The target is GWN00_26700, a bacterial protein of the UPF0235 family, and the binder is a helical miniprotein of 88 residues. Everything here comes from computation: the structures are models, and each outcome is a predicted shift in binding that nobody has measured.

Target sequence: MQKFKITNAEGGAAFQVMVTPNANTNQLIGKENDVVQIDLKVVSNHAAIDRALVAFLAEKLGLSLEKIAITAGKSVEKRVVIVMGITPEEVEERLFR

Starting binder sequence: SSMPKSFLEVVKLFGSFAEKNPEEAELGEGFVLDLFKVMAEAKKKPDEKIEVPSMVLEILEKMLKDVDDEKKKEIKEVLEYLKKKQNQ

Modelled complex:
Amino acid sequence: MQKFKITNAEGGAAFQVMVTPNANTNQLIGKENDVVQIDLKVVSNHAAIDRALVAFLAEKLGLSLEKIAITAGKSVEKRVVIVMGITPEEVEERLFR
Amino acid sequence: SSMPKSFLEVVKLFGSFAEKNPEEAELGEGFVLDLFKVMAEAKKKPDEKIEVPSMVLEILEKMLKDVDDEKKKEIKEVLEYLKKKQNQ
């Protein structure tokens, strides 16, 4: 099965995130198997998780909210995140450096 | 550009669509990634015909039937754009 990585489209990036809700802090944990791991201090509810994730990523990446879209697949632990106006290299740098 | 905005709105609308249609949610990661790729290809090659995966067009058509009339505009814009690029 092809693993999803931070991929480049002109003027944007796409990557996967795994969220652990009910955490003590909002925190970037790291990256495992090319999936970004994030703890969020939020109840385990789809809409609440997505709102908190968008806010967290907007702050970490320095992007306005309208440049971020998140979707869930079958896996409730994973989201595909699309960000516009930032390169994959900048996403990596701002998240992990 | 209005197309990057329409693309992001379609991704957000797919999230709502997937919540109401769990069987379609299984395809969601593939759909979003394929849509992202074809939108980028179309922009990079503005005067060239592109291949659009049938799954992308099929899911856009299903979403168009499922969303409120006020939200249809964004899906129609992306769908029309891709069909035009496919038949160029």
């Amino acid at each position: 099965m092809q693993k999803f990585k931070i991929t480049n489209a002109e003027g944007g990036a796409a990557f996967q995130v795994m969220v652990t809700p009910n955490a003590n802090t909002n925190q970037l944990i790291g990256k495992e198997n090319d999936v970004v791991q994030i703890d969020l201090k939020v109840v385990s509810n789809h809409a609440a998780i997505d709102r908190a994730l968008v806010a967290f990523l907007a702050e970490k990446l320095g992007l306005s909210l309208e440049k971020i879209a998140i979707t869930a697949g079958k896996s409730v632990e994973k989201r595909v995140v699309i960000v516009m106006g930032i390169t994959p290299e900048e996403v990596e740098e701002r998240l992990f450096r | 550009s209005s197309m990057p905005k329409s693309f992001l709105e379609v991704v957000k609308l797919f999230g709502s669509f997937a919540e109401k249609n769990p069987e379609e949610a299984e395809l969601g990661e593939g759909f979003v990634l394929d849509l992202f790729k074809v939108m980028a290809e179309a922009k990079k090659k503005p005067d060239e015909k592109i291949e659009v995966p049938s799954m992308v067009l099929e899911i856009l058509e299903k979403m168009l039937k499922d969303v409120d009339d006020e939200k249809k505009k964004e899906i129609k814009e992306v769908l029309e754009y891709l069909k035009k690029k496919q038949n160029q």

The site on the target is mostly strand. I82, M84, A69 and V80 give it a greasy face, with T71 alongside. A second strand brings T7, N8 and A9, then the small residues G12, A13 and A14, with Q16 beyond. Charge sits around the rim: E10, E66, K67 and K74. The starting binder lays helices 1 and 2 across this surface. Its L8 covers K67, A69, I82 and M84, its F36 lies over A9, A13, A14 and I82, and its E29 hydrogen-bonds to Q16. Candidates are tried one after another, each built on the running best.

P4→M, F7→M and V32→A vs. the running best: predicted stronger. Positions 4 and 7 are in helix 1, and 32 is in helix 2. P4 only grazes the target's M84, while M4 lies firmly against it. M7 keeps F7's contact with I82. V32 touches T71 and I82; A32 touches V80 instead. Elsewhere, K12 gains a hydrogen bond to the backbone of E66 and K43 a salt bridge with E10. The longer nonpolar side chain at 4 probably suits M84, though the three changes can't be separated. This candidate becomes the running best.

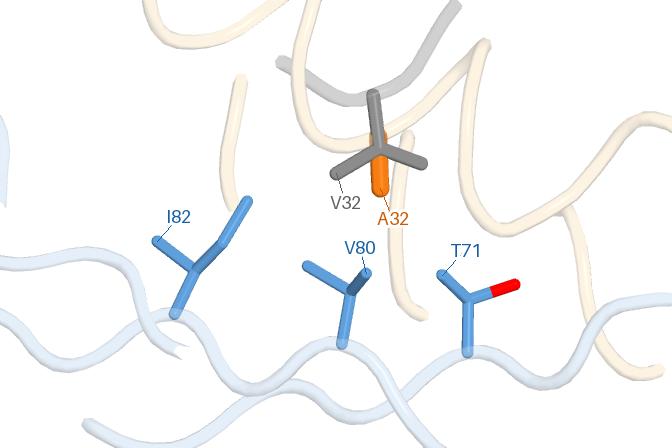
V32→A near the target's T71, V80 and I82, with the old side chain gray, the new one orange and the target residues blue. Here and below, any dashes link polar atoms that lie close in one sampled model; the discussion ignores those that don't recur across predictions.

The binding call for E23→K, V38→A and S54→K against the target is a large predicted gain. Positions 23 and 38 are in helix 2 and 54 in helix 3, and none of them holds a steady target contact before or after. Around them, F14 now rests on T71, while V11 lets go of T71 and L33 of V80. These contacts don't explain a gain of this size. The candidate is carried forward as the running best.

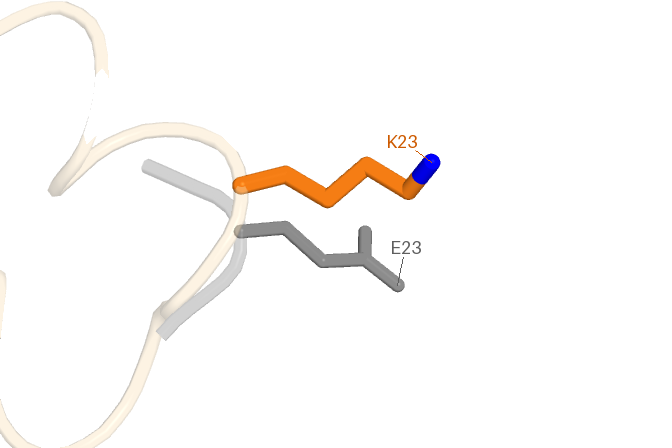
E23→K, with no target residue close enough to be drawn.

So here's the deal with the M4→V, F14→T and E26→H variant: it is predicted to bind the target far worse. V4 still reaches M84 from helix 1, and H26 still touches K74 from helix 2. At 14, the phenylalanine's packing on T71 gives way to a hydrogen bond from T14 to the same residue. M7 loses I82, K12 loses the E66 backbone, and A32 loses V80. Threonine is smaller and more polar than phenylalanine, so it may cover this patch poorly. The running best stays.

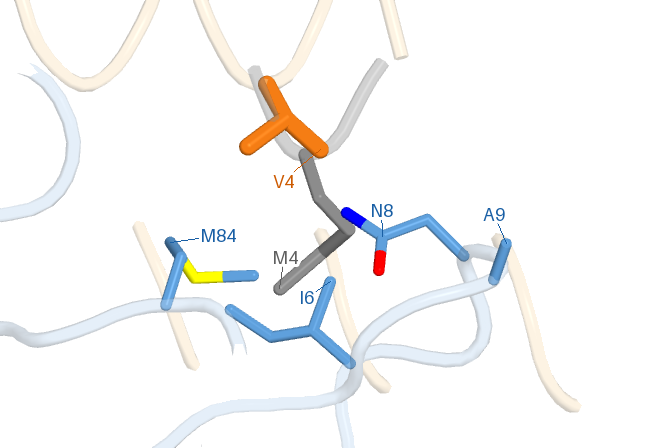
M4→V beside the target's I6, N8, A9 and M84.

With K43→E, D66→E and E74→I in place, predicted binding to the target is about the same as for the running best. Positions 66 and 74, in helices 3 and 4, have no steady target contact either way. In helix 2, K43 rests on the target's E10, whereas E43 hydrogen-bonds to N8. F36 and K37 also pick up F4. Perhaps the polar contact with N8 makes up for losing the oppositely charged partner at E10. With no predicted advantage, the candidate is set aside.

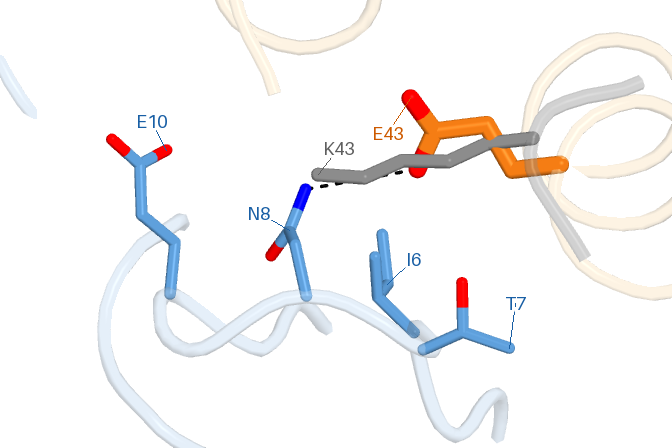
K43→E near the target's I6, T7, N8 and E10.

Our model suggests that F14→L, A32→L and K37→E together strongly hinder recognition of the target. In the running best, F14 packs against T71, A32 sits on T71 and V80, and K37 just brushes T7. The model gives no reliable placement for the new version, so its contacts can't be read. One possible reason is size: leucine at 32 needs more room than alanine beside T71 and V80. The running best is kept.

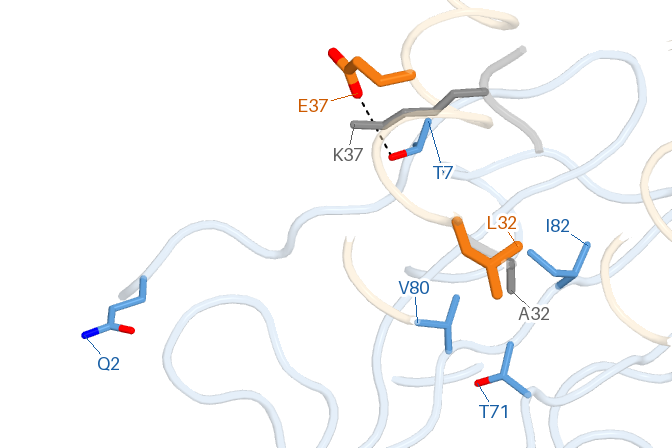
A32→L and K37→E near the target's Q2, T7, T71, V80 and I82.

Incorporating F14→A, A25→K and D34→N is predicted to reduce affinity sharply. A14 loses the T71 contact that F14 makes. In helix 2, A25 lightly touches A72 and G73, but K25 holds nothing steadily. Position 34 has no steady target contact with either residue, and F36 slips off G12. Alanine is probably too small to fill in for phenylalanine at 14. The running best doesn't change.

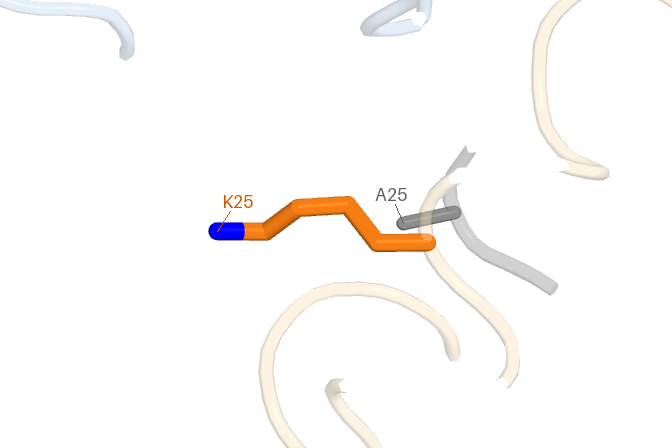
A25→K, with no target residue close enough to be drawn.

L8→K, G28→I and F36→L vs. the running best: predicted far weaker. L8 spans K67, A69, I82 and M84; G28 passes close to T71, A72 and G73; F36 covers T7, A9, G12, A13, A14 and I82. The variant's own pose is too uncertain to say what replaces those contacts. A charged lysine at 8 is likely a poor match for a mostly nonpolar patch that also includes the positively charged K67. The candidate is dropped.

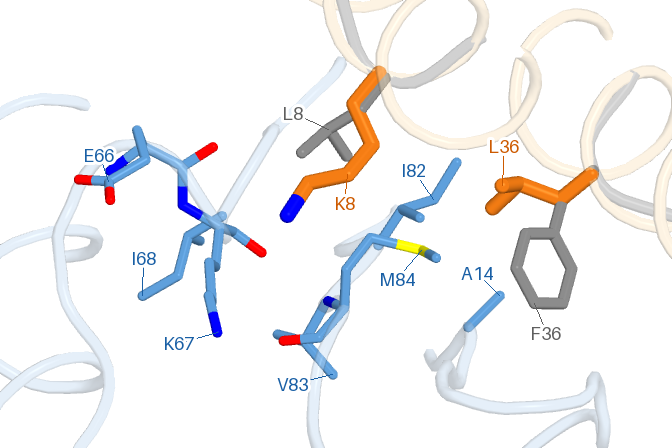
F36→L and L8→K, with the variant laid onto the earlier design's pose, near the target's A14, E66, K67, I68, I82, V83 and M84.

The binding call for L33→K, F36→L and K43→S against the target is a large predicted loss. All three are in helix 2, and the whole binder shifts. L33 gives up F4, and K33 merely grazes Q16 and V80. L36 keeps I82 and gains F4 but leaves the stretch from T7 to A14. S43 swaps E10 for a light touch on T7. S1 makes a backbone hydrogen bond to E10 and M4 finds I6, yet M7 loses I82, F14 loses T71 and E29 loses G73. Leucine, smaller and without a ring, may not cover what F36 covers. The running best stands.

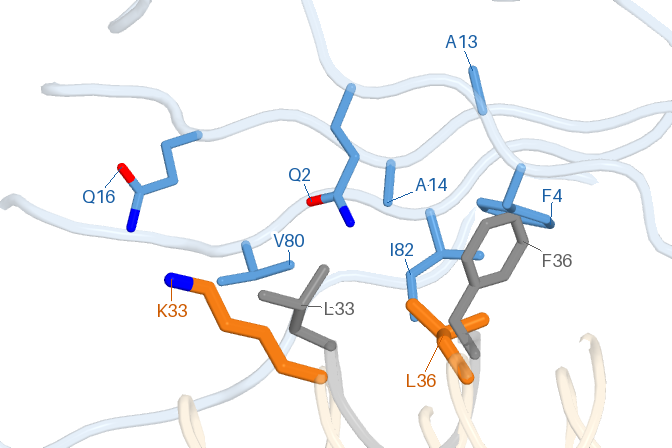
F36→L and L33→K near the target's Q2, F4, A13, A14, Q16, V80 and I82.

So here's the deal with the L8→V, F14→H and A32→M variant: it is predicted to bind the target far worse. The residues being replaced cover K67, A69, I82 and M84 from position 8, T71 from 14, and T71 with V80 from 32. No trustworthy pose comes back for the replacements. Histidine is more polar than phenylalanine, which may count against it at 14. Nothing is carried forward.

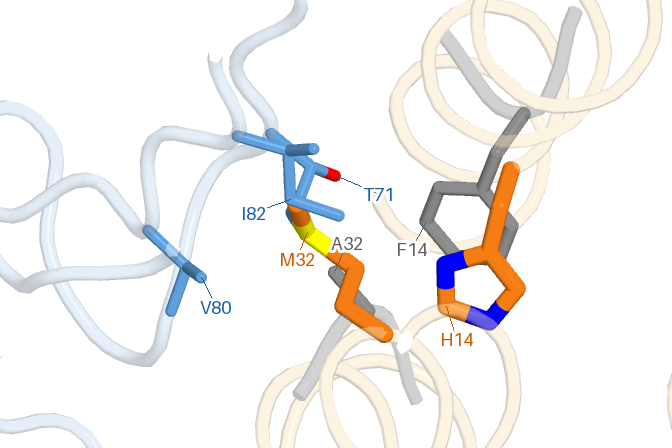
A32→M and F14→H near the target's T71, V80 and I82.

With L8→Y, K12→E and D34→H in place, predicted binding to the target is far weaker than for the running best. K12 rests on A69, and its side chain hydrogen-bonds to the backbone of E66; L8 holds its usual four residues, and D34 holds none. The new interface is not resolved with any confidence. A negative charge at 12 could well be repelled by nearby E66. The running best remains.

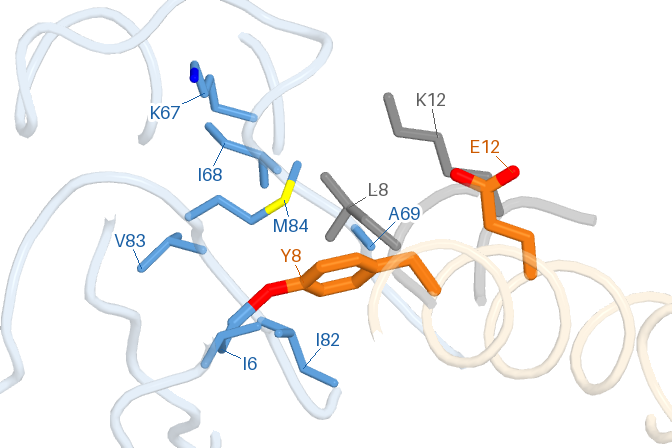
L8→Y and K12→E near the target's I6, K67, I68, A69, I82, V83 and M84.

Our model suggests that L8→V, L33→W and A40→W together strongly hinder recognition of the target. V8 keeps only M84. W33 leaves F4 for Q2, A14, F15, Q16 and V80, and W40 trades A9 for F4 and K5. K12 gains a hydrogen bond to the backbone of L65 and F36 gains F4, but V11 loses I82 and F14 loses T71. Valine is smaller than leucine, which may be why so much of the patch under 8 is lost. This candidate goes no further.

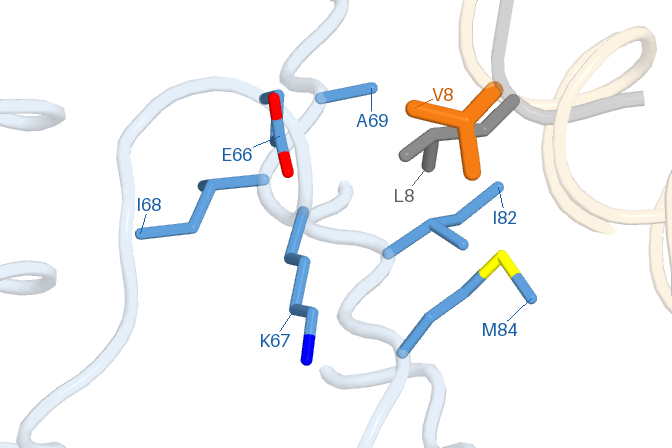
L8→V near the target's E66, K67, I68, A69, I82 and M84.

Incorporating L8→W, V11→A and D34→S is predicted to reduce affinity sharply. L8 and V11 are helix 1 neighbors on the greasy strand face, with V11 on A69 and I82; D34 touches nothing steadily. The modelled pose is too unsure to show where W8 and A11 end up. Tryptophan may simply be too bulky for leucine's place. The running best is unchanged.

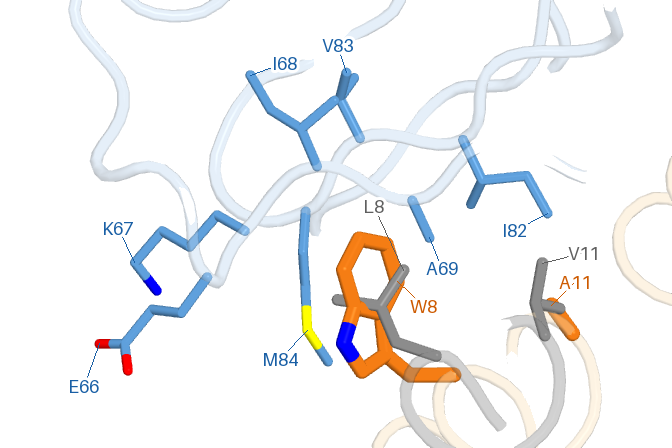
L8→W and V11→A near the target's E66, K67, I68, A69, I82, V83 and M84.

L33→K, D34→A and F36→M vs. the running best: predicted far weaker. L33 packs on F4 and F36 on the T7 to A14 stretch and I82, while D34 again has no steady partner. What the new side chains touch remains unclear. Methionine is nonpolar but lacks phenylalanine's aromatic ring, a plausible cost at 36. The candidate is discarded.

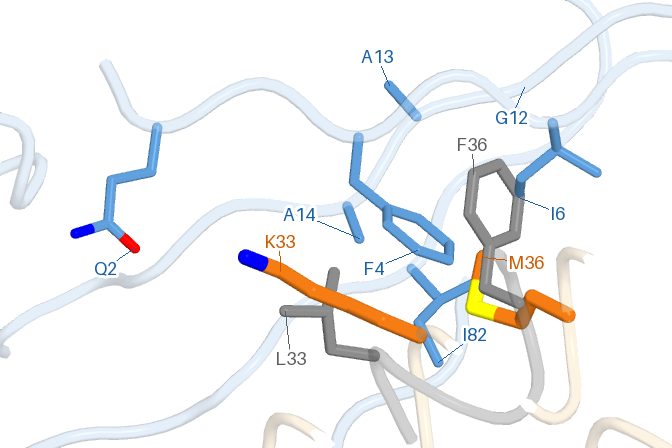
F36→M and L33→K near the target's Q2, F4, I6, G12, A13, A14 and I82.

The binding call for E29→D, L33→K and K37→P against the target is a large predicted loss. E29 hydrogen-bonds to Q16 and lies on G73 and V80, L33 holds F4, and K37 skims T7. Their replacements have no dependable placement. Proline fits badly inside a helix, so P37 may disturb helix 2 itself. The running best holds.

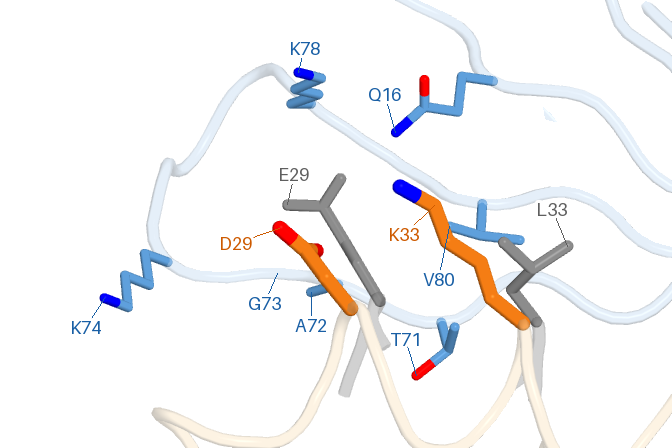
E29→D and L33→K near the target's Q16, T71, A72, G73, K74, K78 and V80.

So here's the deal with the A25→L, E29→K and L33→V variant: it is predicted to bind the target far worse. L25 adds a light touch on K74 to those on A72 and G73. K29 gives up Q16, G73 and V80 and lands on K74. V33 leaves F4 and only brushes A14 and V80. V11 gains T71, but E26 loses K74 and A32 loses V80. Lysine at 29 sets like charge against K74, a likely penalty. The running best stays put.

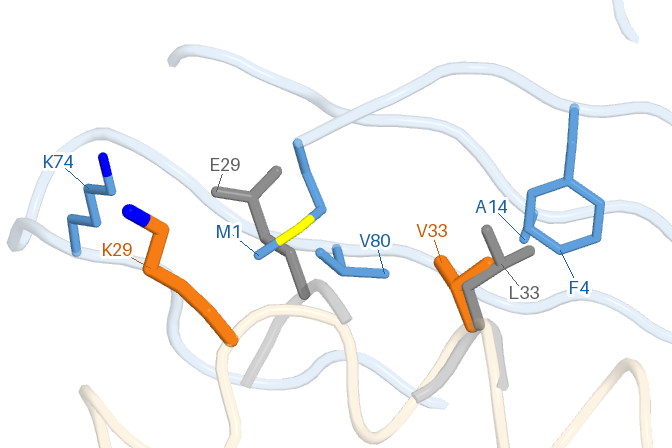
E29→K and L33→V, with the old binder laid onto the new pose, near the target's M1, F4, A14, K74 and V80.

With E29→L, A40→L and K43→R in place, predicted binding to the target is far weaker than for the running best. L29 spreads over A72, K78, R79 and V80 but loses the hydrogen bond to Q16. L40 moves from A9 to F4, and R43 forms a salt bridge with E10. V11 gains T71; K12 loses the E66 backbone, and F14 and A32 both lose T71. A nonpolar leucine can't replace glutamate's bond to Q16, which may matter here. The candidate isn't adopted.

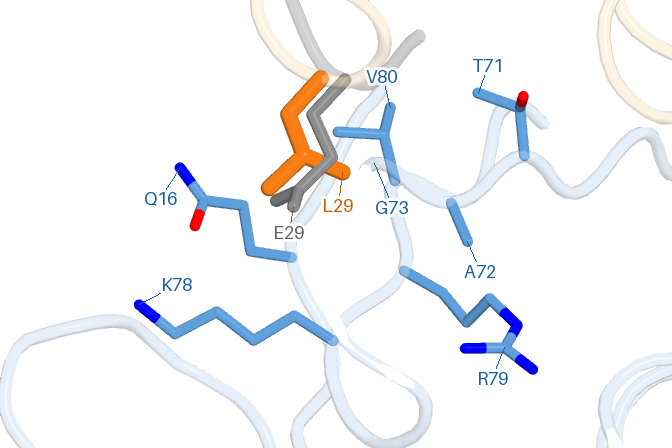
E29→L near the target's Q16, T71, A72, G73, K78, R79 and V80.

Our model suggests that F14→L, E29→D and L33→K together strongly hinder recognition of the target. L14 still packs on T71. D29 loses Q16 and only grazes A72, G73 and V80, while K33 exchanges F4 for V80. Aspartate is shorter than glutamate, which may explain the weaker hold at 29. The running best is kept.

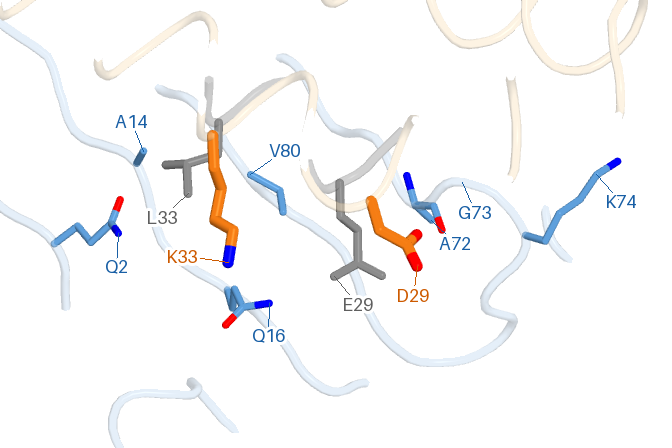
E29→D and L33→K near the target's Q2, A14, Q16, A72, G73, K74 and V80.

The overall best is therefore the starting binder with P4→M, F7→M, V32→A, E23→K, V38→A and S54→K. It is predicted to bind far more strongly than the start, and its modelled interface is confident.

Final binder sequence: SSMMKSMLEVVKLFGSFAEKNPKEAELGEGFALDLFKAMAEAKKKPDEKIEVPKMVLEILEKMLKDVDDEKKKEIKEVLEYLKKKQNQ

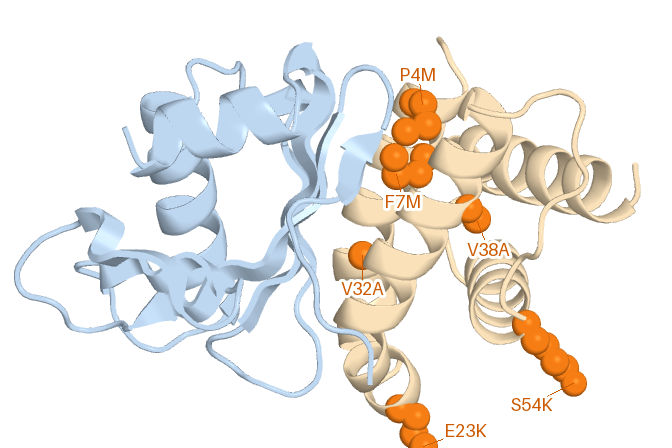
The whole final complex, with the target pale blue, the binder pale orange and the side chains that differ from the start shown as orange spheres.

What does this target want from a binder? The predictions favor a nonpolar helix 1 face against A69, I82 and M84, with leucine at 8: lysine, valine, tyrosine and tryptophan there all appear only in losing candidates. Phenylalanine at 14 and 36 looks best kept, since every substitute tried at either position comes with a large predicted loss, even when L14 keeps T71. Alanine at 32 arrives with a gain, while leucine and methionine there come with losses. Glutamate at 29, bonded to Q16, and leucine at 33, on F4, also look worth keeping. Position 12 seems to suit lysine, though only glutamate is tried against it. Position 43 is more forgiving, as glutamate there is tolerated. What to avoid is charge at 8 or 33, a positive charge at 29 near K74, and extra bulk at 32 or 40. All of this stays tentative, because changes always come in threes and no position is tested alone. The large gain from the second candidate, whose changes touch nothing on the target, is a reminder that contacts don't tell the whole story.